Interviewer: The target is the endoribonuclease YoeB from Lactobacillales.

Target sequence: MSQWIIIPHKLVKRDDIPKLEQASLKEDFNEIVAILKENPYSRVRRMEKLNPKNREIYSMRINVQHRVVYTIDKKQKLVKIWSAWSHYEQRVPKK

Starting nanobody sequence: EVQLVESGGGLVQAGESLRLSCAASGSDISRYMVGWYRQPPGKQREGVAAILRLDETMYAESVKGRFAISKANAKNTVYLQMNSLRPEDTAVYYCKVYDLFGDYWGQGTQVTVSS

Computed backbone of the complex, before any changes:
């Protein structure tokens, strides 16, 4: 089976990744990207479905402070990463 | 620059066990997520198992309970213990290190399981 395609939000690329690199957390972020390529439903890195559960928004922990927030498009086999530093609500579509 | 060398493959009968080794050089394996993949004859390469930097593990459903991934940081080596082997486990097995600038792959080791 082919890997999942990972698509980061533009602000993840512009803002979050540079902050992770400055904080020496880029390797943890890259590990999560590797996990998501293999199986975004993997129960590692304290994976959880965020409330409210019906929005189908998932997270994996980078550390105690930061997490990768993502959604899954099963039909297209895509994973969209909305946040990797903090504060994902302004980026995720409300409907 | 990480170099990876797999070993431990061979011809075995169904129900037997093998242990594959992936010896790394050029960098400390403890800093990386490491995975095992396999390519069965005529099929696409598929993920088998992975071990994360902090030792959490992931397995393909088809090998859960039969295969175990582990690492020995002191030997800079990752292992795949393969128990209760079946003919459908026949494949070239590859180890892979996940890196920011591109993955590093080994050359592969052949595992053949006869009935």

All structures and effects on binding here are computed, not measured.

With each chain numbered sequentially, what do the nanobody replacements Arg31Ile and Leu52Gln do?

Designer: They are predicted to weaken binding greatly. In the parent, Arg31 in CDR1 forms a salt bridge with target Glu27, while Leu52 in CDR2 rests against target Glu31, Ile35 and Val44. The variant has no reliable pose, so I can only infer a cost from losing the charge, the nonpolar contact or both.

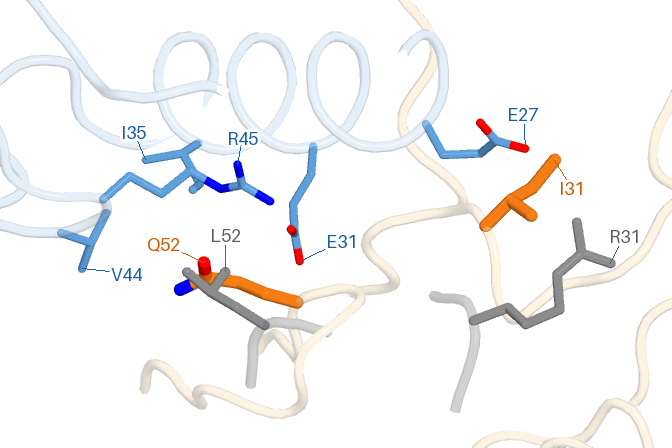
Arg31Ile and Leu52Gln, with old side chains gray, new ones orange, and target residues including Glu27, Glu31 and Ile35 blue. Each close-up shows one of several predicted models, with close polar atoms joined by dashes; the text goes by what most predictions agree on, which may be fewer bonds.

Interviewer: What about Met33Ile with Leu100Thr?

Designer: Computed binding goes down sharply. Met33 in CDR1 lies on the target's helical Glu31, Ala34 and Ile35, and Leu100 in CDR3 meets target Lys26. Both new side chains branch close to the backbone and may lack the reach, though their placement is uncertain.

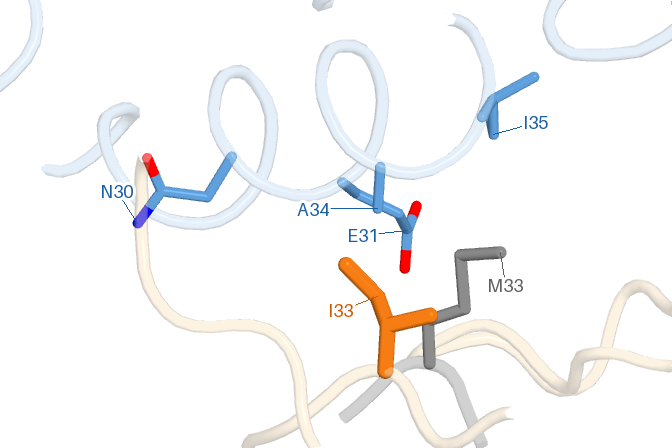
Met33Ile beside target Asn30, Glu31, Ala34 and Ile35.

Interviewer: And Met33Tyr with Leu52Arg?

Designer: That pair is predicted to diminish binding severely, leaving no trustworthy pose. Both original residues touch target Ile35. A rigid ring and a charged group may be hard to accommodate around that nonpolar side chain.

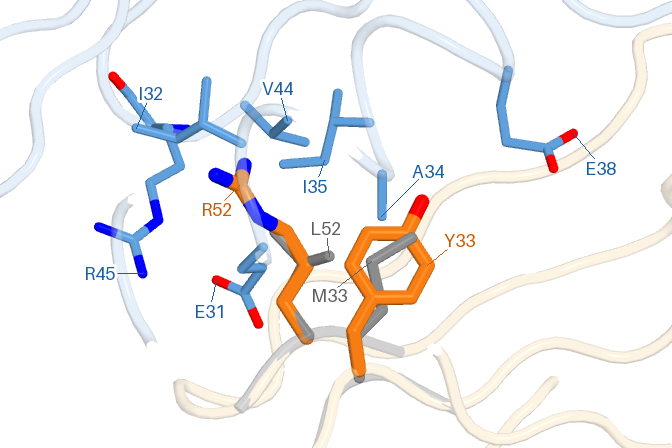
Met33Tyr and Leu52Arg laid onto the parent's pose, near target Glu31, Ala34, Ile35 and Val44.

Interviewer: How does Met33His with Met58Asp fare?

Designer: It is predicted to be strongly deleterious. Met58 in CDR2 covers target Ile35, Ser42 and Val44, so both methionines give way to polar residues around the same patch. Burying aspartate's charge could be costly, but the new contacts cannot be assigned.

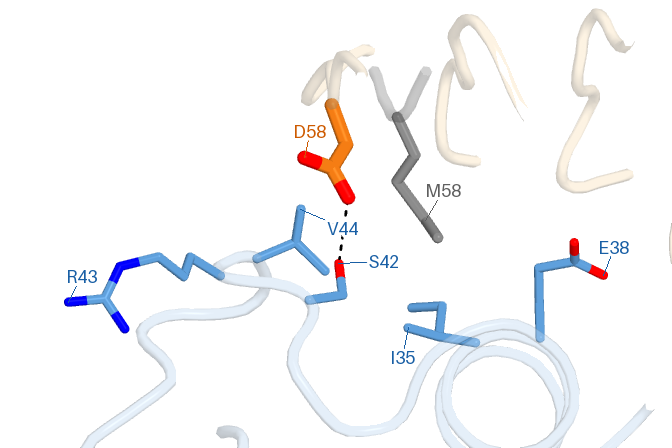
Met58Asp with target Ile35, Glu38, Ser42 and Val44.

Interviewer: What happens with Arg31Asp and Met33Ala?

Designer: Computed binding falls steeply. No dependable pose emerges, but in the parent's arrangement aspartate would face target Glu27 with a like charge, and alanine would lose most of methionine's contact with the helix. Either could contribute.

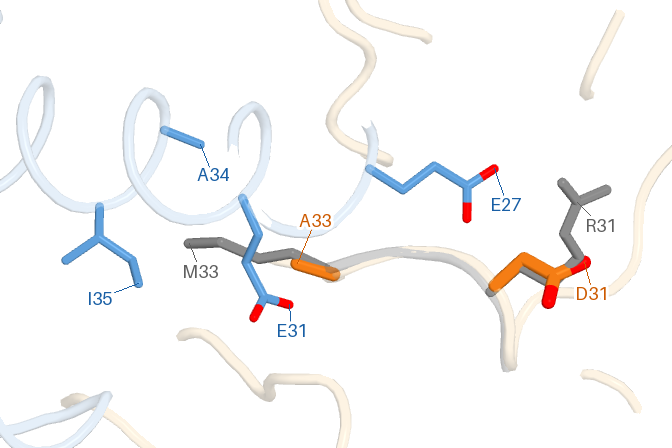
Arg31Asp and Met33Ala superimposed on the parent's pose, with target Glu27, Glu31, Ala34 and Ile35.

Interviewer: Suppose Met33Tyr comes with Lys96Leu.

Designer: This is predicted to weaken binding greatly, and the complex is poorly defined. Lys96 in CDR3 only grazes target Gln3 and Glu38. Every variant lacking Met33 does badly, which suggests its flexible side chain suits the helix, although it is never replaced alone.

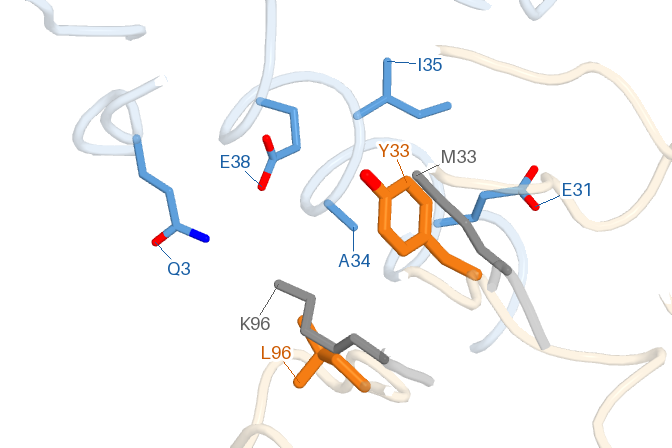
Met33Tyr and Lys96Leu near target Gln3, Ala34, Ile35 and Glu38.

Interviewer: What do Arg53His and Met58Asn do?

Designer: They are predicted to be highly deleterious. Arg53 in CDR2 forms salt bridges with target Glu27 and Asp28 and a backbone hydrogen bond with Glu31, despite the target's Arg45 nearby. Shorter, mostly neutral histidine probably cannot match that, and asparagine gives up Met58's nonpolar reach. The variant has no clear pose to confirm this.

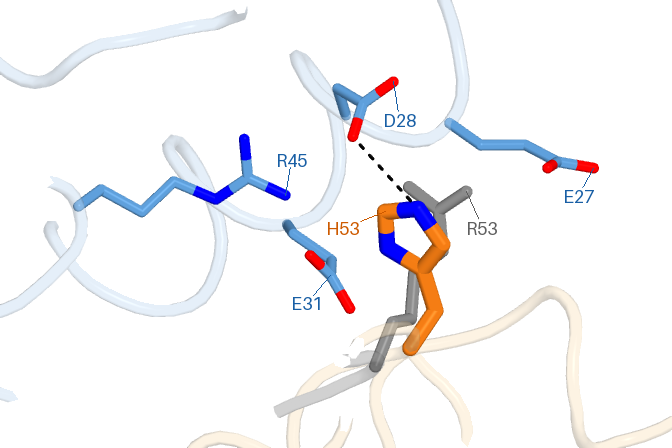
Arg53His among target Glu27, Asp28, Glu31 and Arg45.

Interviewer: And Glu56Thr with Leu100Val?

Designer: Computed binding goes down. Glu56 in CDR2 touches target Val44 and hydrogen bonds to the backbone of target Arg45, while Leu100 reaches target Lys26. Shortening both may break those contacts, though the variant cannot be placed reliably.

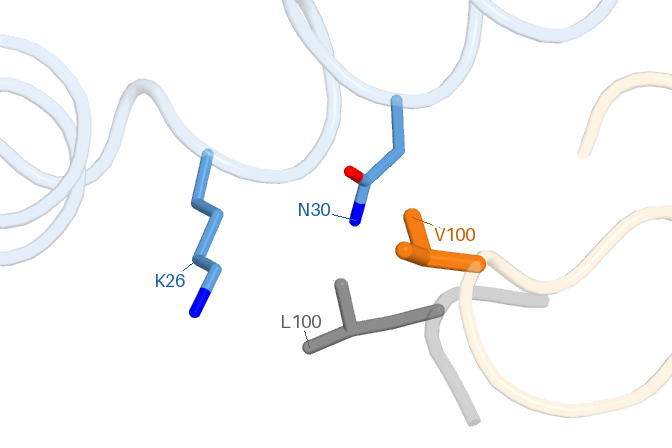
Leu100Val laid onto the parent's pose, beside target Lys26 and Asn30.

Interviewer: What about Leu54Arg with Met58Leu?

Designer: The pair is predicted to be about neutral, so the starting design remains the parent. Position 54 has no lasting target contact either way, and Leu58 loses methionine's contacts. As the pose shifts, Glu56 loses its hydrogen bond, but Lys96 gains one to target Gln3, and Leu100 meets target Phe29 and makes a backbone hydrogen bond with target Asn30. Gains and losses may cancel.

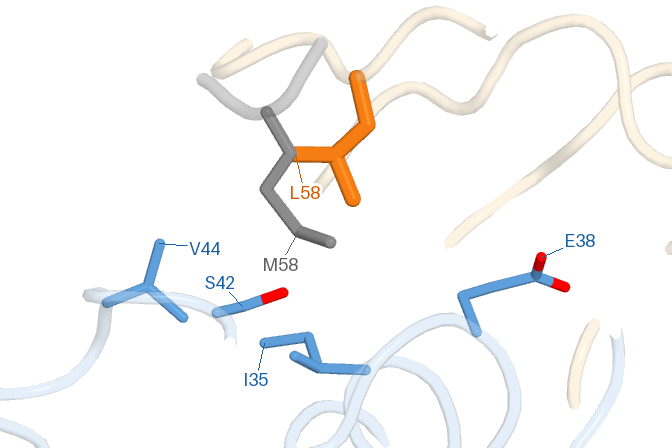
Met58Leu with target Ile35, Glu38, Ser42 and Val44.

Interviewer: How do Leu52Met and Tyr98Asp fare?

Designer: They are predicted to diminish binding, with no well-defined pose. Tyr98 in CDR3 lies against target Ala34 and hydrogen bonds to target Glu38. Aspartate removes the ring and may repel that glutamate. Methionine looks a milder change beside target Ile35, but the effects cannot be separated.

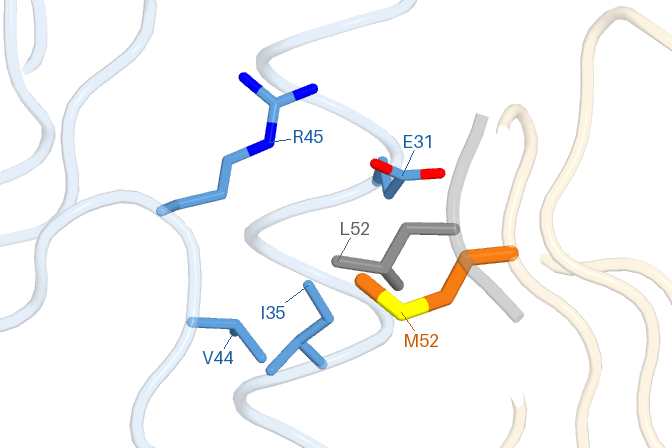
Leu52Met near target Glu31, Ile35, Val44 and Arg45.

Interviewer: What happens with Tyr59Val and Gly102Asp?

Designer: Computed binding goes up, and this variant becomes the parent. Neither old residue holds a steady contact. Now Val59 in CDR2 brushes target Met1, and Asp102 in CDR3 brushes the oppositely charged target Lys37.

The benefit may be indirect. Arg31 settles against target Glu27, Leu100 meets target Phe29, and Tyr98 gains a backbone hydrogen bond with target Asn30. Meanwhile Met33, Leu52 and Glu56 lose their links to target Glu31, Val44 and Arg45, respectively.

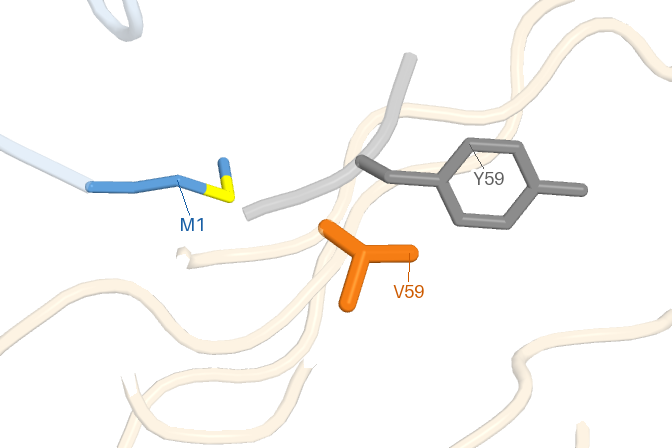
Tyr59Val beside target Met1.

Interviewer: On that parent, what do Ala50Tyr and Asp99Tyr do?

Designer: They are predicted to strengthen binding, and both carry forward. Ala50 in CDR2 scarcely reaches target Met1, whereas tyrosine lies against both Met1 and Glu38. In CDR3, Asp99 skims target Asn30, and Tyr99 adds faint contact with target Lys26 and Lys37. The larger rings plausibly cover more surface, but neither earns the credit alone.

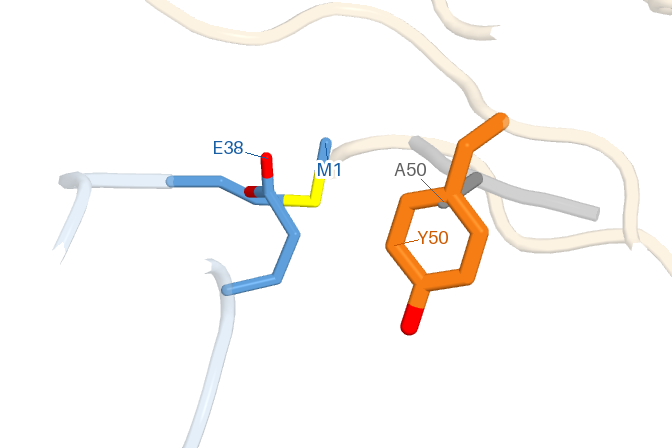
Ala50Tyr with target Met1 and Glu38.

Interviewer: And Tyr50Asp with Tyr98Met?

Designer: Computed binding drops sharply. Both tyrosines lean on target Glu38, and Tyr98 also hydrogen bonds to it. Methionine lacks that hydroxyl, and aspartate would bring a like charge close. Those are likely costs, though the variant's pose is unresolved.

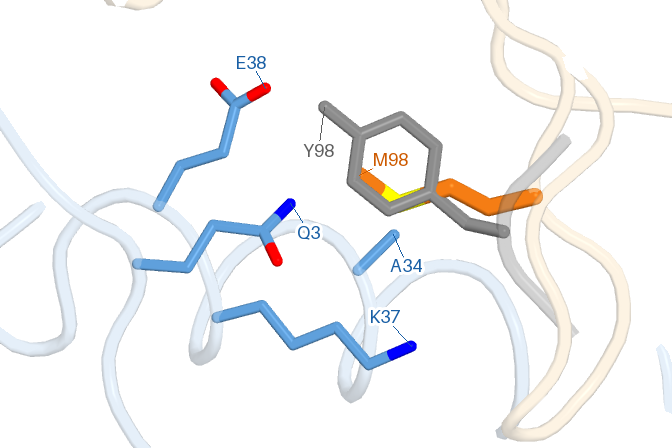
Tyr98Met near target Gln3, Ala34, Lys37 and Glu38.

Interviewer: What about Leu52Gln with Leu54Ser?

Designer: This is predicted to boost binding, giving a new parent. Leu52 by now rests only on target Glu31, and glutamine lightly touches Glu31 and Ile35. Position 54 still makes no steady contact, so the contacts do not explain the gain. Leu52Gln earlier accompanies a large predicted loss, which suggests that Arg31Ile or the different parent matters there.

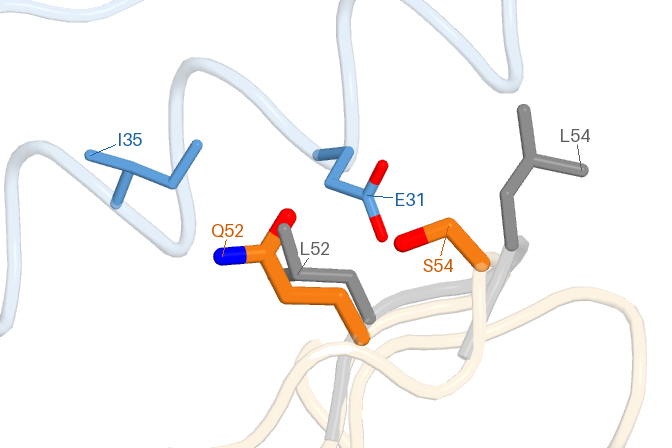
Leu52Gln and Leu54Ser with target Glu31 and Ile35.

Interviewer: How does Tyr50Asn with Asp103Thr fare?

Designer: It is predicted to be strongly deleterious. Asp103 in CDR3 hydrogen bonds to target Gln3 and forms a salt bridge with target Lys37. Threonine only grazes that lysine, and Asn50 hardly reaches target Glu38. A new backbone hydrogen bond between binder Asp102 and target Lys37 apparently cannot compensate.

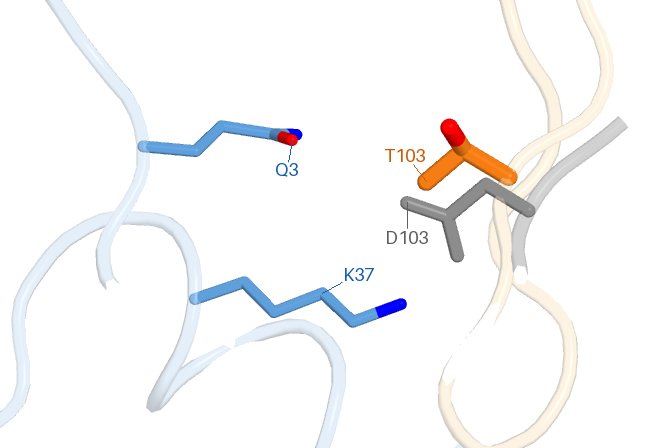
Asp103Thr beside target Gln3 and Lys37.

Interviewer: What do Tyr50Ala and Glu56Thr do?

Designer: Computed binding is essentially unchanged, and the parent stays. Ala50 loses the contact with target Glu38 and just brushes Met1, while position 56 has no stable contact before or after. Gln52 now rests on target Ile35 and Met58 on target Glu38, perhaps compensating. Tyr50 thus seems dispensable, so the previous loss may reflect Asp103Thr or a poor fit for asparagine.

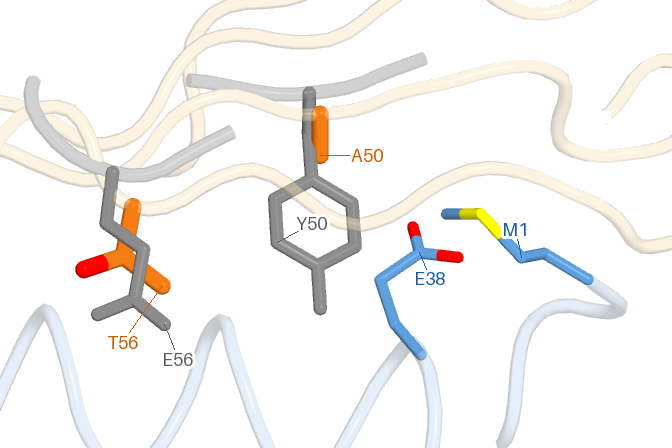
Tyr50Ala and Glu56Thr with target Met1 and Glu38.

Interviewer: And Lys96Val with Asp103Glu?

Designer: They are predicted to weaken binding. Glu103 keeps the salt bridge with target Lys37, but both positions lose their hydrogen bonds to target Gln3, suggesting that the charge pair alone is insufficient. Arg53 also trades its salt bridge with target Glu31 for a hydrogen bond to the Glu27 backbone, and Leu100 no longer nestles against target Asn30. New contacts from binder Tyr37 to target Gln3 and Glu38 seem not to offset this.

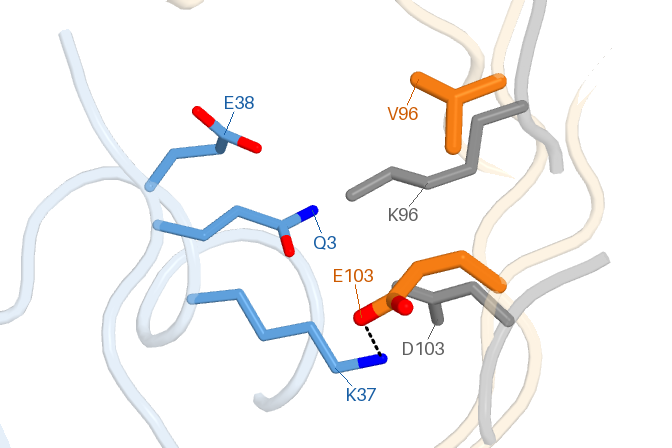
Lys96Val and Asp103Glu near target Gln3, Lys37 and Glu38.

Interviewer: Which design is best overall?

Designer: The current parent, carrying Ala50Tyr, Leu52Gln, Leu54Ser, Tyr59Val, Asp99Tyr and Gly102Asp. It is predicted to bind far more strongly than the start, with a confidently modelled interface.

Its sequence is: EVQLVESGGGLVQAGESLRLSCAASGSDISRYMVGWYRQPPGKQREGVAYIQRSDETMVAESVKGRFAISKANAKNTVYLQMNSLRPEDTAVYYCKVYYLFDDYWGQGTQVTVSS

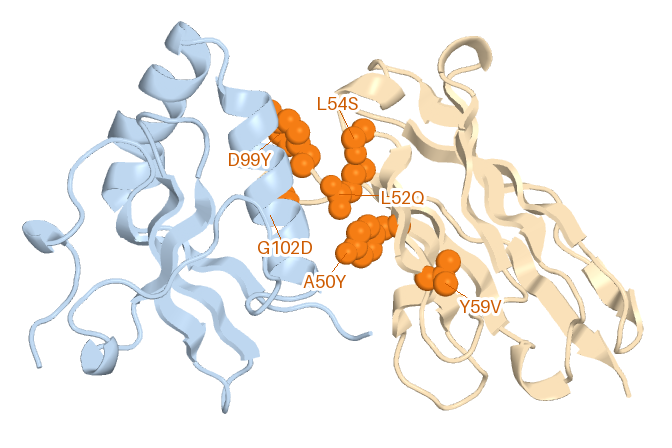
The final complex, with the target pale blue, the binder pale orange and side chains that differ from the start as orange spheres.

Interviewer: So what does this target want from a binder?

Designer: The predictions favor matching the chemistry along the target's helical stretch from Lys26 to Glu38. Its acidic Glu27, Asp28 and Glu31 suit long, positive side chains, supplied by binder Arg31 and Arg53. Target Ala34 suits the flexible, nonpolar Met33 and the ring of Tyr98, while target Glu38 takes hydrogen bonds from Tyr98 and framework Tyr37. Binder Asp103 pairs with target Lys37 and joins Lys96 in hydrogen bonding to target Gln3.

CDR3 also supplies hydrophobic bulk. Leu100 lies against target Lys26, Phe29 and Asn30, and Phe101 sits among target Ile6, Pro8, Lys13, Ile17, Phe29 and Val33, although no variant tests Phe101. Binder positions 52, 54 and 56 look more tolerant in the improved designs, and position 50 accepts tyrosine or alanine.

Because the replacements come in pairs, rules for single positions remain inferences. Still, the predictions favor keeping both arginines and Met33, and avoiding a shorter residue at 100, loss of the Tyr98 ring, aspartate beside target Glu38, or changes that break the bonds to target Gln3 and Lys37.